A methionine, set in a loop between a glycine and a pair of threonines, marks the binding site on our target, Coenzyme PQQ synthesis protein D from Eubacteriales. The binder is an antibody Fv, and each chain is numbered sequentially as shown. Every structure and outcome here comes from computation rather than experiment.

Target: MKLKKEFVLRRLADCNVVLYIGEGAANLNGMTTLNETGRFLWEQLQTEKTVDQLVSALREEYEVDEETAYQHVQAFTNKLKEEGYLE

Starting antibody: VH: QVQLVQSGAEVKKPGSSVKVSCKASGGSFNIDNVSWVRQAPGQGLEWMGGILRSLGIINYAQKFQGRVTITADESTSTAYMELSSLRSEDTAVYYCARIGLGDTNRFGFQEFVMDIWGQGTTVTVSS VL: QSALTQPASVSASPGQSITISCTGTSSDVRILRDVSWYQQHPGKAPKLLIFDVSNRLSGVSHRFSGSKSGNTASLTISGLQAEDEADYYCASLDYNFRWVFGTGTKVTVL

At the outset, heavy-chain CDR-H3 runs along target residues 32 to 35, pairing backbone to backbone, and reaches the helix bearing His72, Phe76 and Lys79. CDR-H2 and light-chain CDR-L3 meet target Leu28 and Met31. Each design is compared with the parent, the best sequence up to that point.

## Design 1: light-chain 33

What does light-chain Arg33→Lys do in CDR-L1?

Result: The swap is predicted to be tolerated, and the parent stays. Lysine lies against target Glu83 as arginine does. Both are long and positively charged, which probably makes either a reasonable neighbour for this acid.

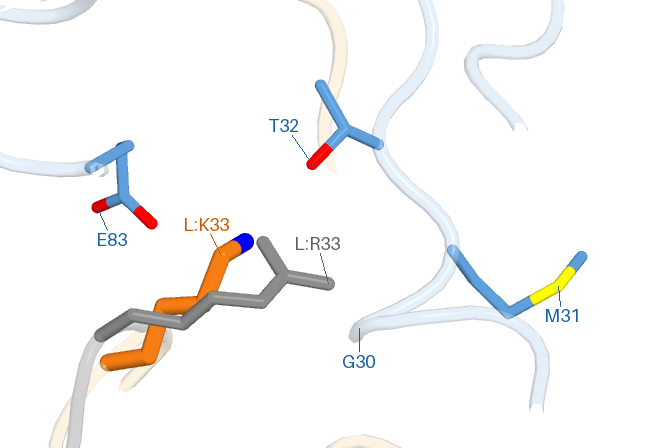
Light-chain Arg33→Lys, with the old side chain gray, the new one orange, and target Gly30, Met31, Thr32 and Glu83 blue. In every panel, a dashed line is a polar contact in that particular model; the text goes by what most predictions agree on, which may be fewer bonds.

## Design 2: light-chain 52

How does light-chain Asp52→Val, in CDR-L2, fare?

Result: It ranks about level and is not kept. Aspartate forms a salt bridge with target Lys79, whereas the uncharged valine finds no lasting partner. The bridge seems dispensable, though small contact changes elsewhere may offset its loss.

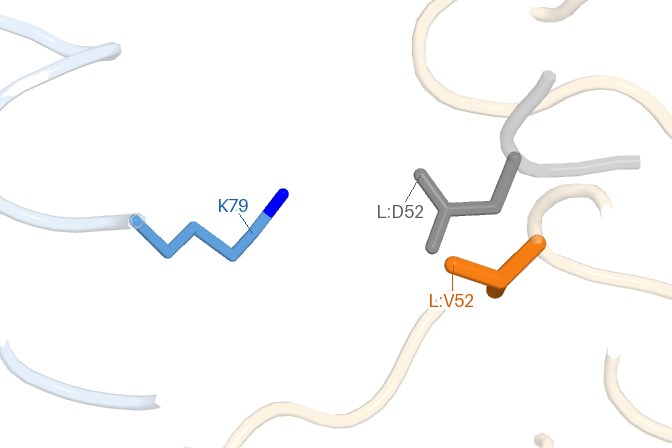
Light-chain Asp52→Val beside target Lys79.

## Design 3: heavy-chain 57 and 109

What follows from heavy-chain Ile57→Leu + Phe109→Val, in CDR-H2 and CDR-H3?

Result: The pair is predicted to be damaging and is dropped. In the parent, Ile57 touches target Leu28 and Met31, while Phe109 nestles among Thr32, Leu34, Phe76, Lys79 and Leu80. The variant cannot be placed reliably. Valine may underfill that largely hydrophobic pocket, but the two swaps cannot be separated.

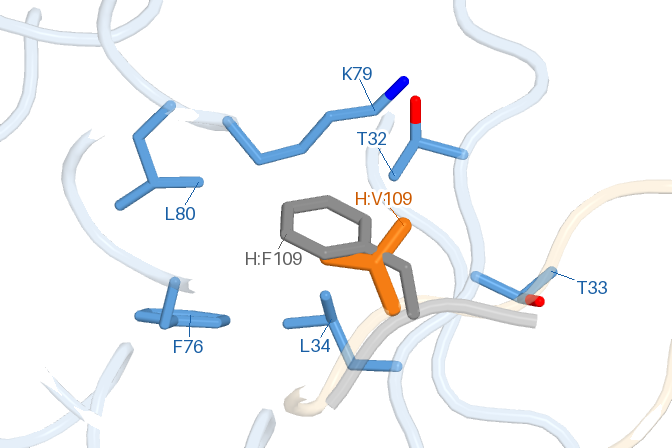
Heavy-chain Phe109→Val with target Thr32, Leu34, Phe76, Lys79 and Leu80.

## Design 4: heavy-chain 109

What happens with heavy-chain Phe109→Ile alone?

Result: This is expected to be a weaker binder, so the parent stands. No dependable pose emerges. Isoleucine is hydrophobic but smaller and branched near the backbone, suggesting that the pocket by target Leu34 and Phe76 needs the ring's size or flat shape too.

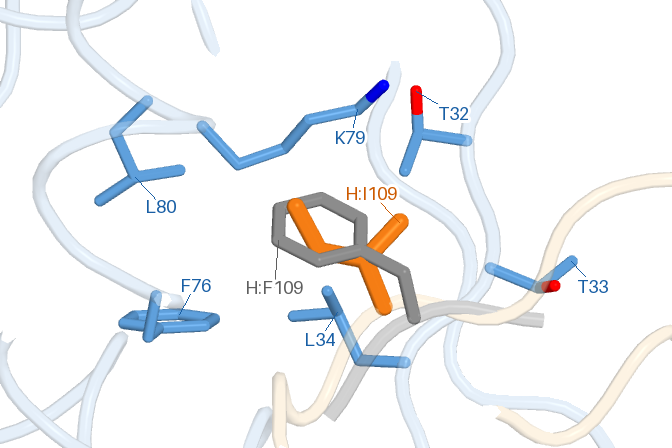
Heavy-chain Phe109→Ile with target Leu34, Phe76 and Leu80.

## Design 5: heavy-chain 109

And heavy-chain Phe109→Pro?

Result: A large predicted loss rules it out. The binding arrangement is again uncertain. Proline removes the aromatic ring and constrains the backbone, plausibly disturbing its neighbours, heavy-chain Gly108 and Gln110, which hydrogen-bond to the backbone of target Asn35 and Thr33.

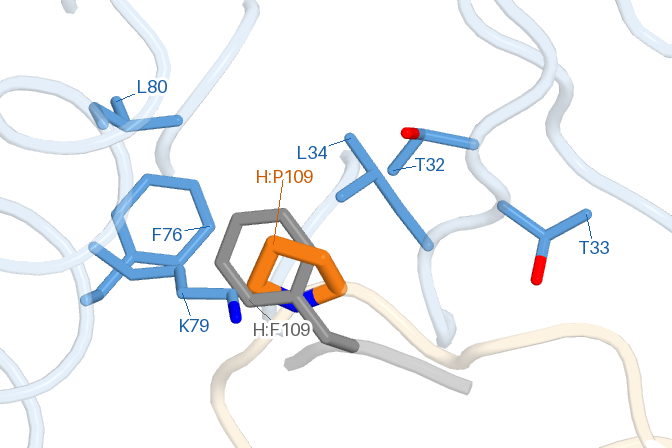
Heavy-chain Phe109→Pro with target Thr33, Leu34 and Phe76.

## Design 6: heavy-chain 109

Where does heavy-chain Phe109→Gln rank?

Result: It ranks far lower, and Phe109 remains. The model offers no trustworthy pose. Glutamine would bring a polar amide among target Leu34, Phe76 and Leu80, where shedding its water is probably poorly repaid.

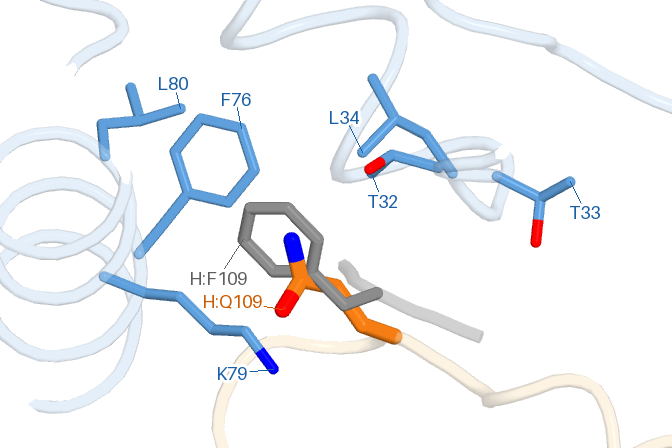
Heavy-chain Phe109→Gln, overlaid on the parent's pose, with target Leu34, Phe76 and Leu80.

## Design 7: light-chain 34

What is the effect of light-chain Asp34→His in CDR-L1?

Result: The swap is predicted to be advantageous and enters the parent. Aspartate has no consistent target contact, while histidine grazes Gly30 and Lys79. Next door, light-chain Arg33 now rests on target Gly30 and hydrogen-bonds to its backbone, so the benefit may be indirect. It comes despite heavy-chain Glu111 losing its salt bridge to target Lys79.

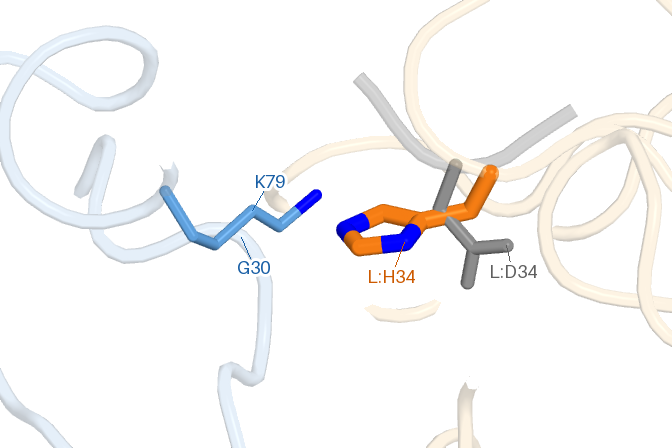
Light-chain Asp34→His near target Gly30 and Lys79.

## Design 8: heavy-chain 55 and 101

How does heavy-chain Leu55→Glu + Leu101→Val, in CDR-H2 and CDR-H3, compare?

Result: The combination is expected to reduce affinity and is discarded. Leu55 covers target Leu12 and Val17, but glutamate retains only Leu12. Leu101 leans on target Thr33, while the shorter valine merely brushes Cys15. Light-chain Arg33 also lets go of target Gly30. A charge on a hydrophobic patch is a plausible cost, though either swap could be responsible.

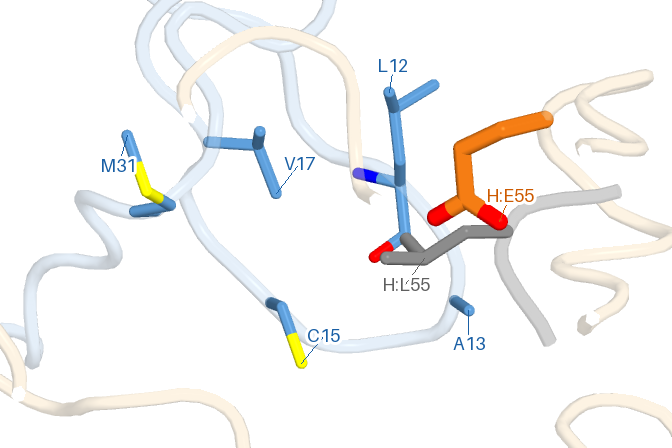
Heavy-chain Leu55→Glu with target Leu12, Cys15, Val17 and Met31.

## Design 9: heavy-chain 106

What does heavy-chain Arg106→Thr do in CDR-H3?

Result: No real change in affinity is predicted, and arginine stays. It lies along target Lys79 and forms a salt bridge with Glu82; threonine does neither. Perhaps the attraction to Glu82 is offset by the nearby positive lysine.

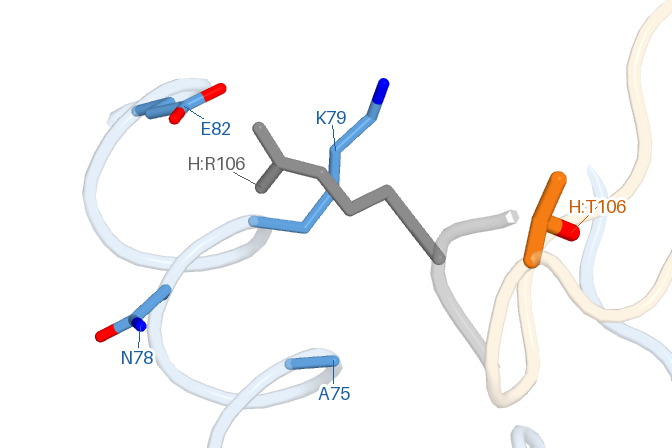
Heavy-chain Arg106→Thr near target Asn78, Lys79 and Glu82.

## Design 10: heavy-chain 102

How does heavy-chain Gly102→Leu, also in CDR-H3, turn out?

Result: It brings a large predicted gain and becomes the parent. Neither residue keeps contact with the target, so direct packing does not explain it. Further along the loop, heavy-chain Arg106 gains a hydrogen bond to the backbone of target Glu63, and heavy-chain Phe107 reaches target Leu58 and Tyr62. Replacing flexible glycine may favor a loop shape that suits the site.

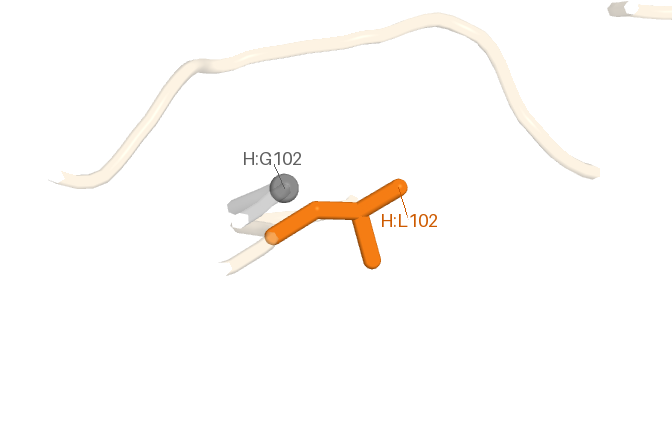
Heavy-chain Gly102→Leu, with no target residue close enough to draw.

## Design 11: light-chain 95

What comes of light-chain Tyr95→Val in CDR-L3?

Result: The swap is predicted to be tolerated but is not adopted. Tyrosine spans target Asn29 and Gly30, while valine reaches only Gly30, and light-chain Arg33 loses its hydrogen bond there. Neither lost contact appears essential.

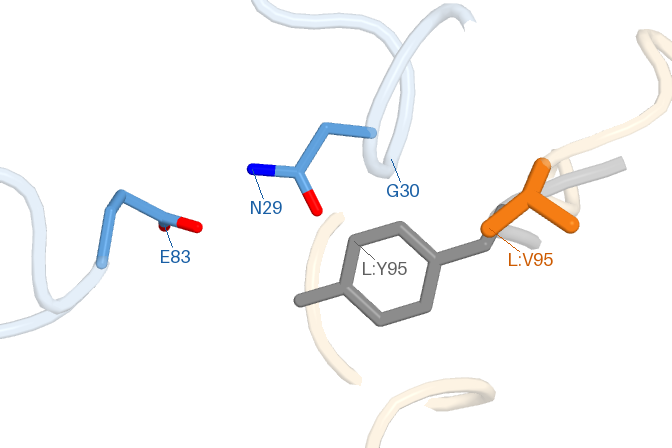
Light-chain Tyr95→Val with target Asn29, Gly30 and Glu83.

## Design 12: heavy-chain 108 and light-chain 30

What about heavy-chain Gly108→Arg + light-chain Arg30→Gln, in CDR-H3 and CDR-L1?

Result: This design is expected to be a much weaker binder, and the parent holds. Gly108 pairs its backbone with target Asn35, whereas Arg30 only skims Glu83. The variant's placement is unresolved. Crowding from a bulky arginine at the backbone pairing is the likelier cause, but neither swap is tested alone.

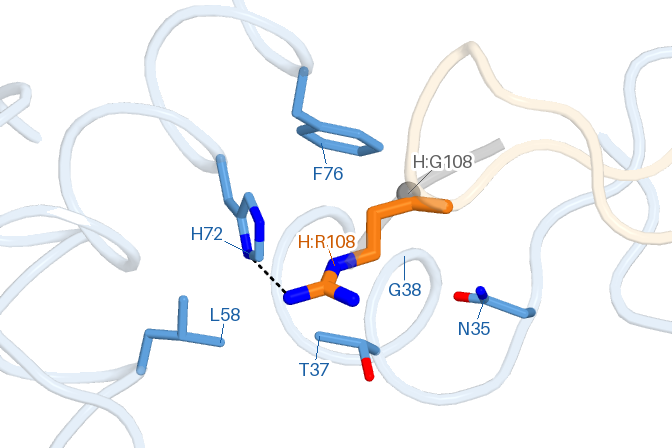
Heavy-chain Gly108→Arg with target Asn35, Thr37, His72 and Phe76.

## Design 13: heavy-chain 55 and 101

Where does heavy-chain Leu55→Ile + Leu101→Ala land?

Result: It ranks lower and is set aside. Leu55 now meets target Leu12 and Cys15, and isoleucine keeps only Leu12. Alanine sits against target Cys15 but gives up Leu101's light touch on Thr33. The pose shifts, and heavy-chain Asn105 and Arg106 lose hydrogen bonds around target Asn35 and Thr37. Altered hydrophobic fit may be the cause, with each swap's share unknown.

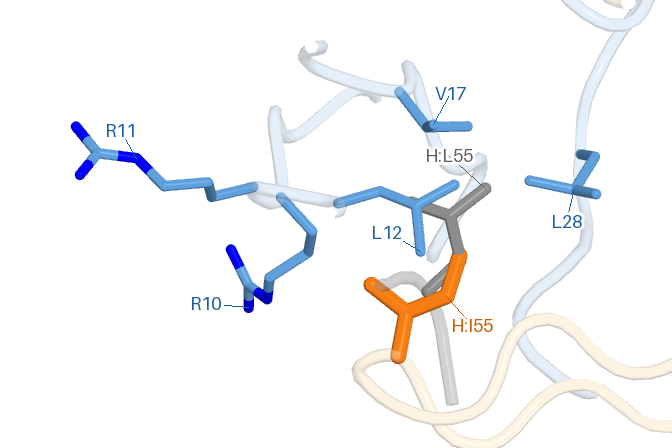
Heavy-chain Leu55→Ile, with the parent overlaid on the new pose, near target Leu12, Val17 and Leu28.

## Design 14: heavy-chain 54 and 107

What results from heavy-chain Ser54→Arg + Phe107→Tyr, in CDR-H2 and CDR-H3?

Result: The pair is expected to enhance affinity, and both swaps are carried forward. Serine only brushes target Leu12, Ala13 and Cys15, while the long, positive arginine forms a salt bridge with Asp14. Tyrosine keeps phenylalanine's contacts with target Thr37 and His72, trades Leu58, Tyr62 and Val64 for Leu41, and adds a hydrogen bond to Thr37. Either swap could supply the gain. The hydrogen bonds lost in design 13 disappear here too, so they are unlikely to explain that result alone.

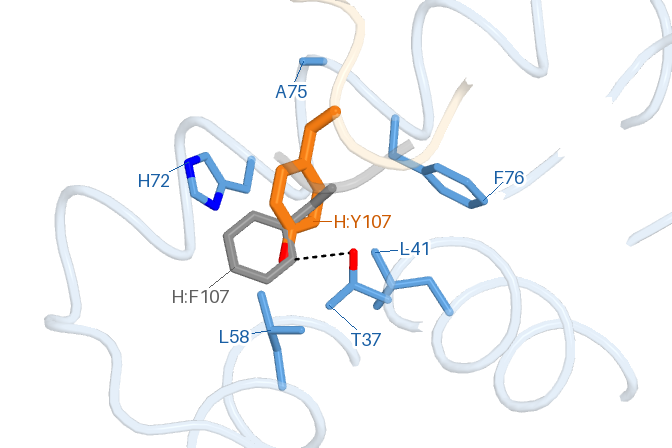
Heavy-chain Phe107→Tyr, with the parent overlaid on the new pose, among target Thr37, Leu41, Leu58 and His72.

## Design 15: heavy-chain 110

How does heavy-chain Gln110→Glu behave in CDR-H3?

Result: The swap is predicted to be damaging, so glutamine stays. Both residues pair with the backbone of target Thr33 and lie along Thr33, Leu34 and Asn35, so local contacts explain little. A negative charge may be costly on this uncharged stretch. Elsewhere, heavy-chain Leu101 leaves target Thr33 and light-chain Arg33 leaves target Gly30.

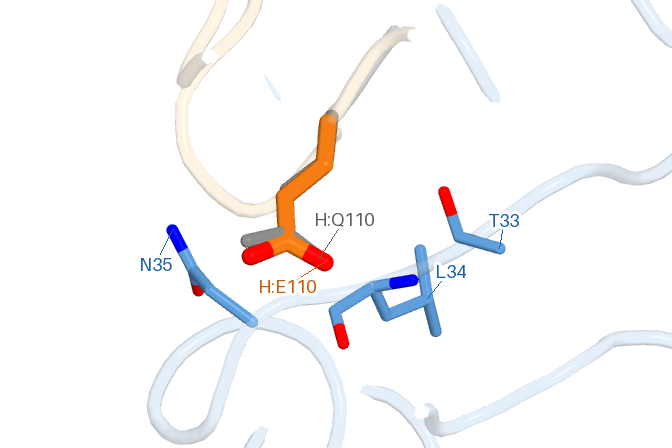
Heavy-chain Gln110→Glu along target Thr33, Leu34 and Asn35.

## Design 16: heavy-chain 107

What does heavy-chain Tyr107→Leu do?

Result: It gives a predicted loss, and tyrosine is retained. Leucine still touches target Thr37 and His72 but misses Leu41 and cannot hydrogen-bond through its side chain. The ring's reach, its hydroxyl or both probably matter.

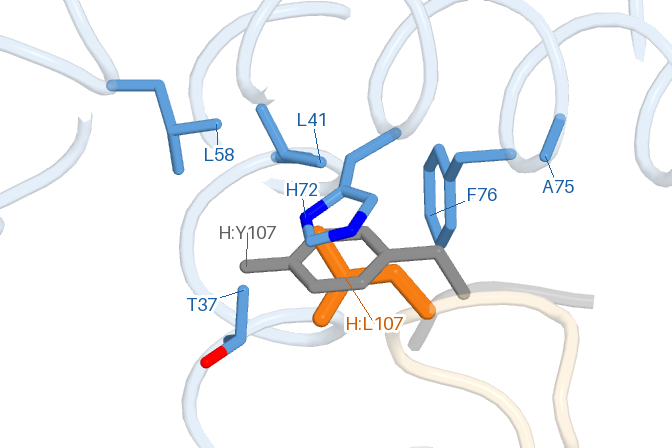
Heavy-chain Tyr107→Leu among target Thr37, Leu41 and His72.

## What the predictions favor

Design 14 is the best overall, ranking far above the start with a confidently modelled interface. It carries light-chain Asp34→His and heavy-chain Ser54→Arg + Gly102→Leu + Phe107→Tyr.

Final antibody: VH: QVQLVQSGAEVKKPGSSVKVSCKASGGSFNIDNVSWVRQAPGQGLEWMGGILRRLGIINYAQKFQGRVTITADESTSTAYMELSSLRSEDTAVYYCARIGLLDTNRYGFQEFVMDIWGQGTTVTVSS VL: QSALTQPASVSASPGQSITISCTGTSSDVRILRHVSWYQQHPGKAPKLLIFDVSNRLSGVSHRFSGSKSGNTASLTISGLQAEDEADYYCASLDYNFRWVFGTGTKVTVL

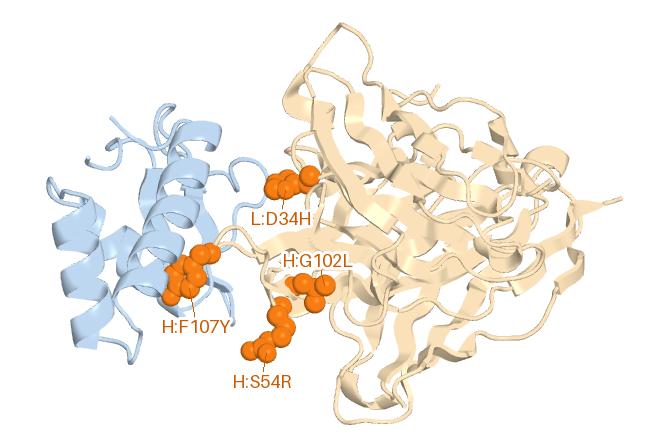
The final complex, with the target pale blue, the binder pale orange and side chains that differ from the start as orange spheres.

The predictions favor an interface built on heavy-chain CDR-H3. Phe109 should fill the pocket by target Leu34, Phe76 and Leu80, flanked by a small Gly108 and a neutral Gln110 that pair with the target backbone. Position 107 suits an aromatic ring, with tyrosine able to hydrogen-bond to target Thr37. Leucine at 102 is strongly preferred to glycine, probably for shaping the loop.

Around this core, the models favor histidine at light-chain 34 and, on evidence from paired swaps only, leucines at heavy-chain 55 and 101 and arginine at heavy-chain 54 facing target Asp14. Heavy-chain 106 and light-chain 33, 52 and 95 each accept the substitute tried, so a salt bridge at the rim is not necessarily valuable. The changes to avoid are smaller or polar residues at heavy-chain 109, an acid at 110, leucine at 107 and, less certainly, bulk at 108.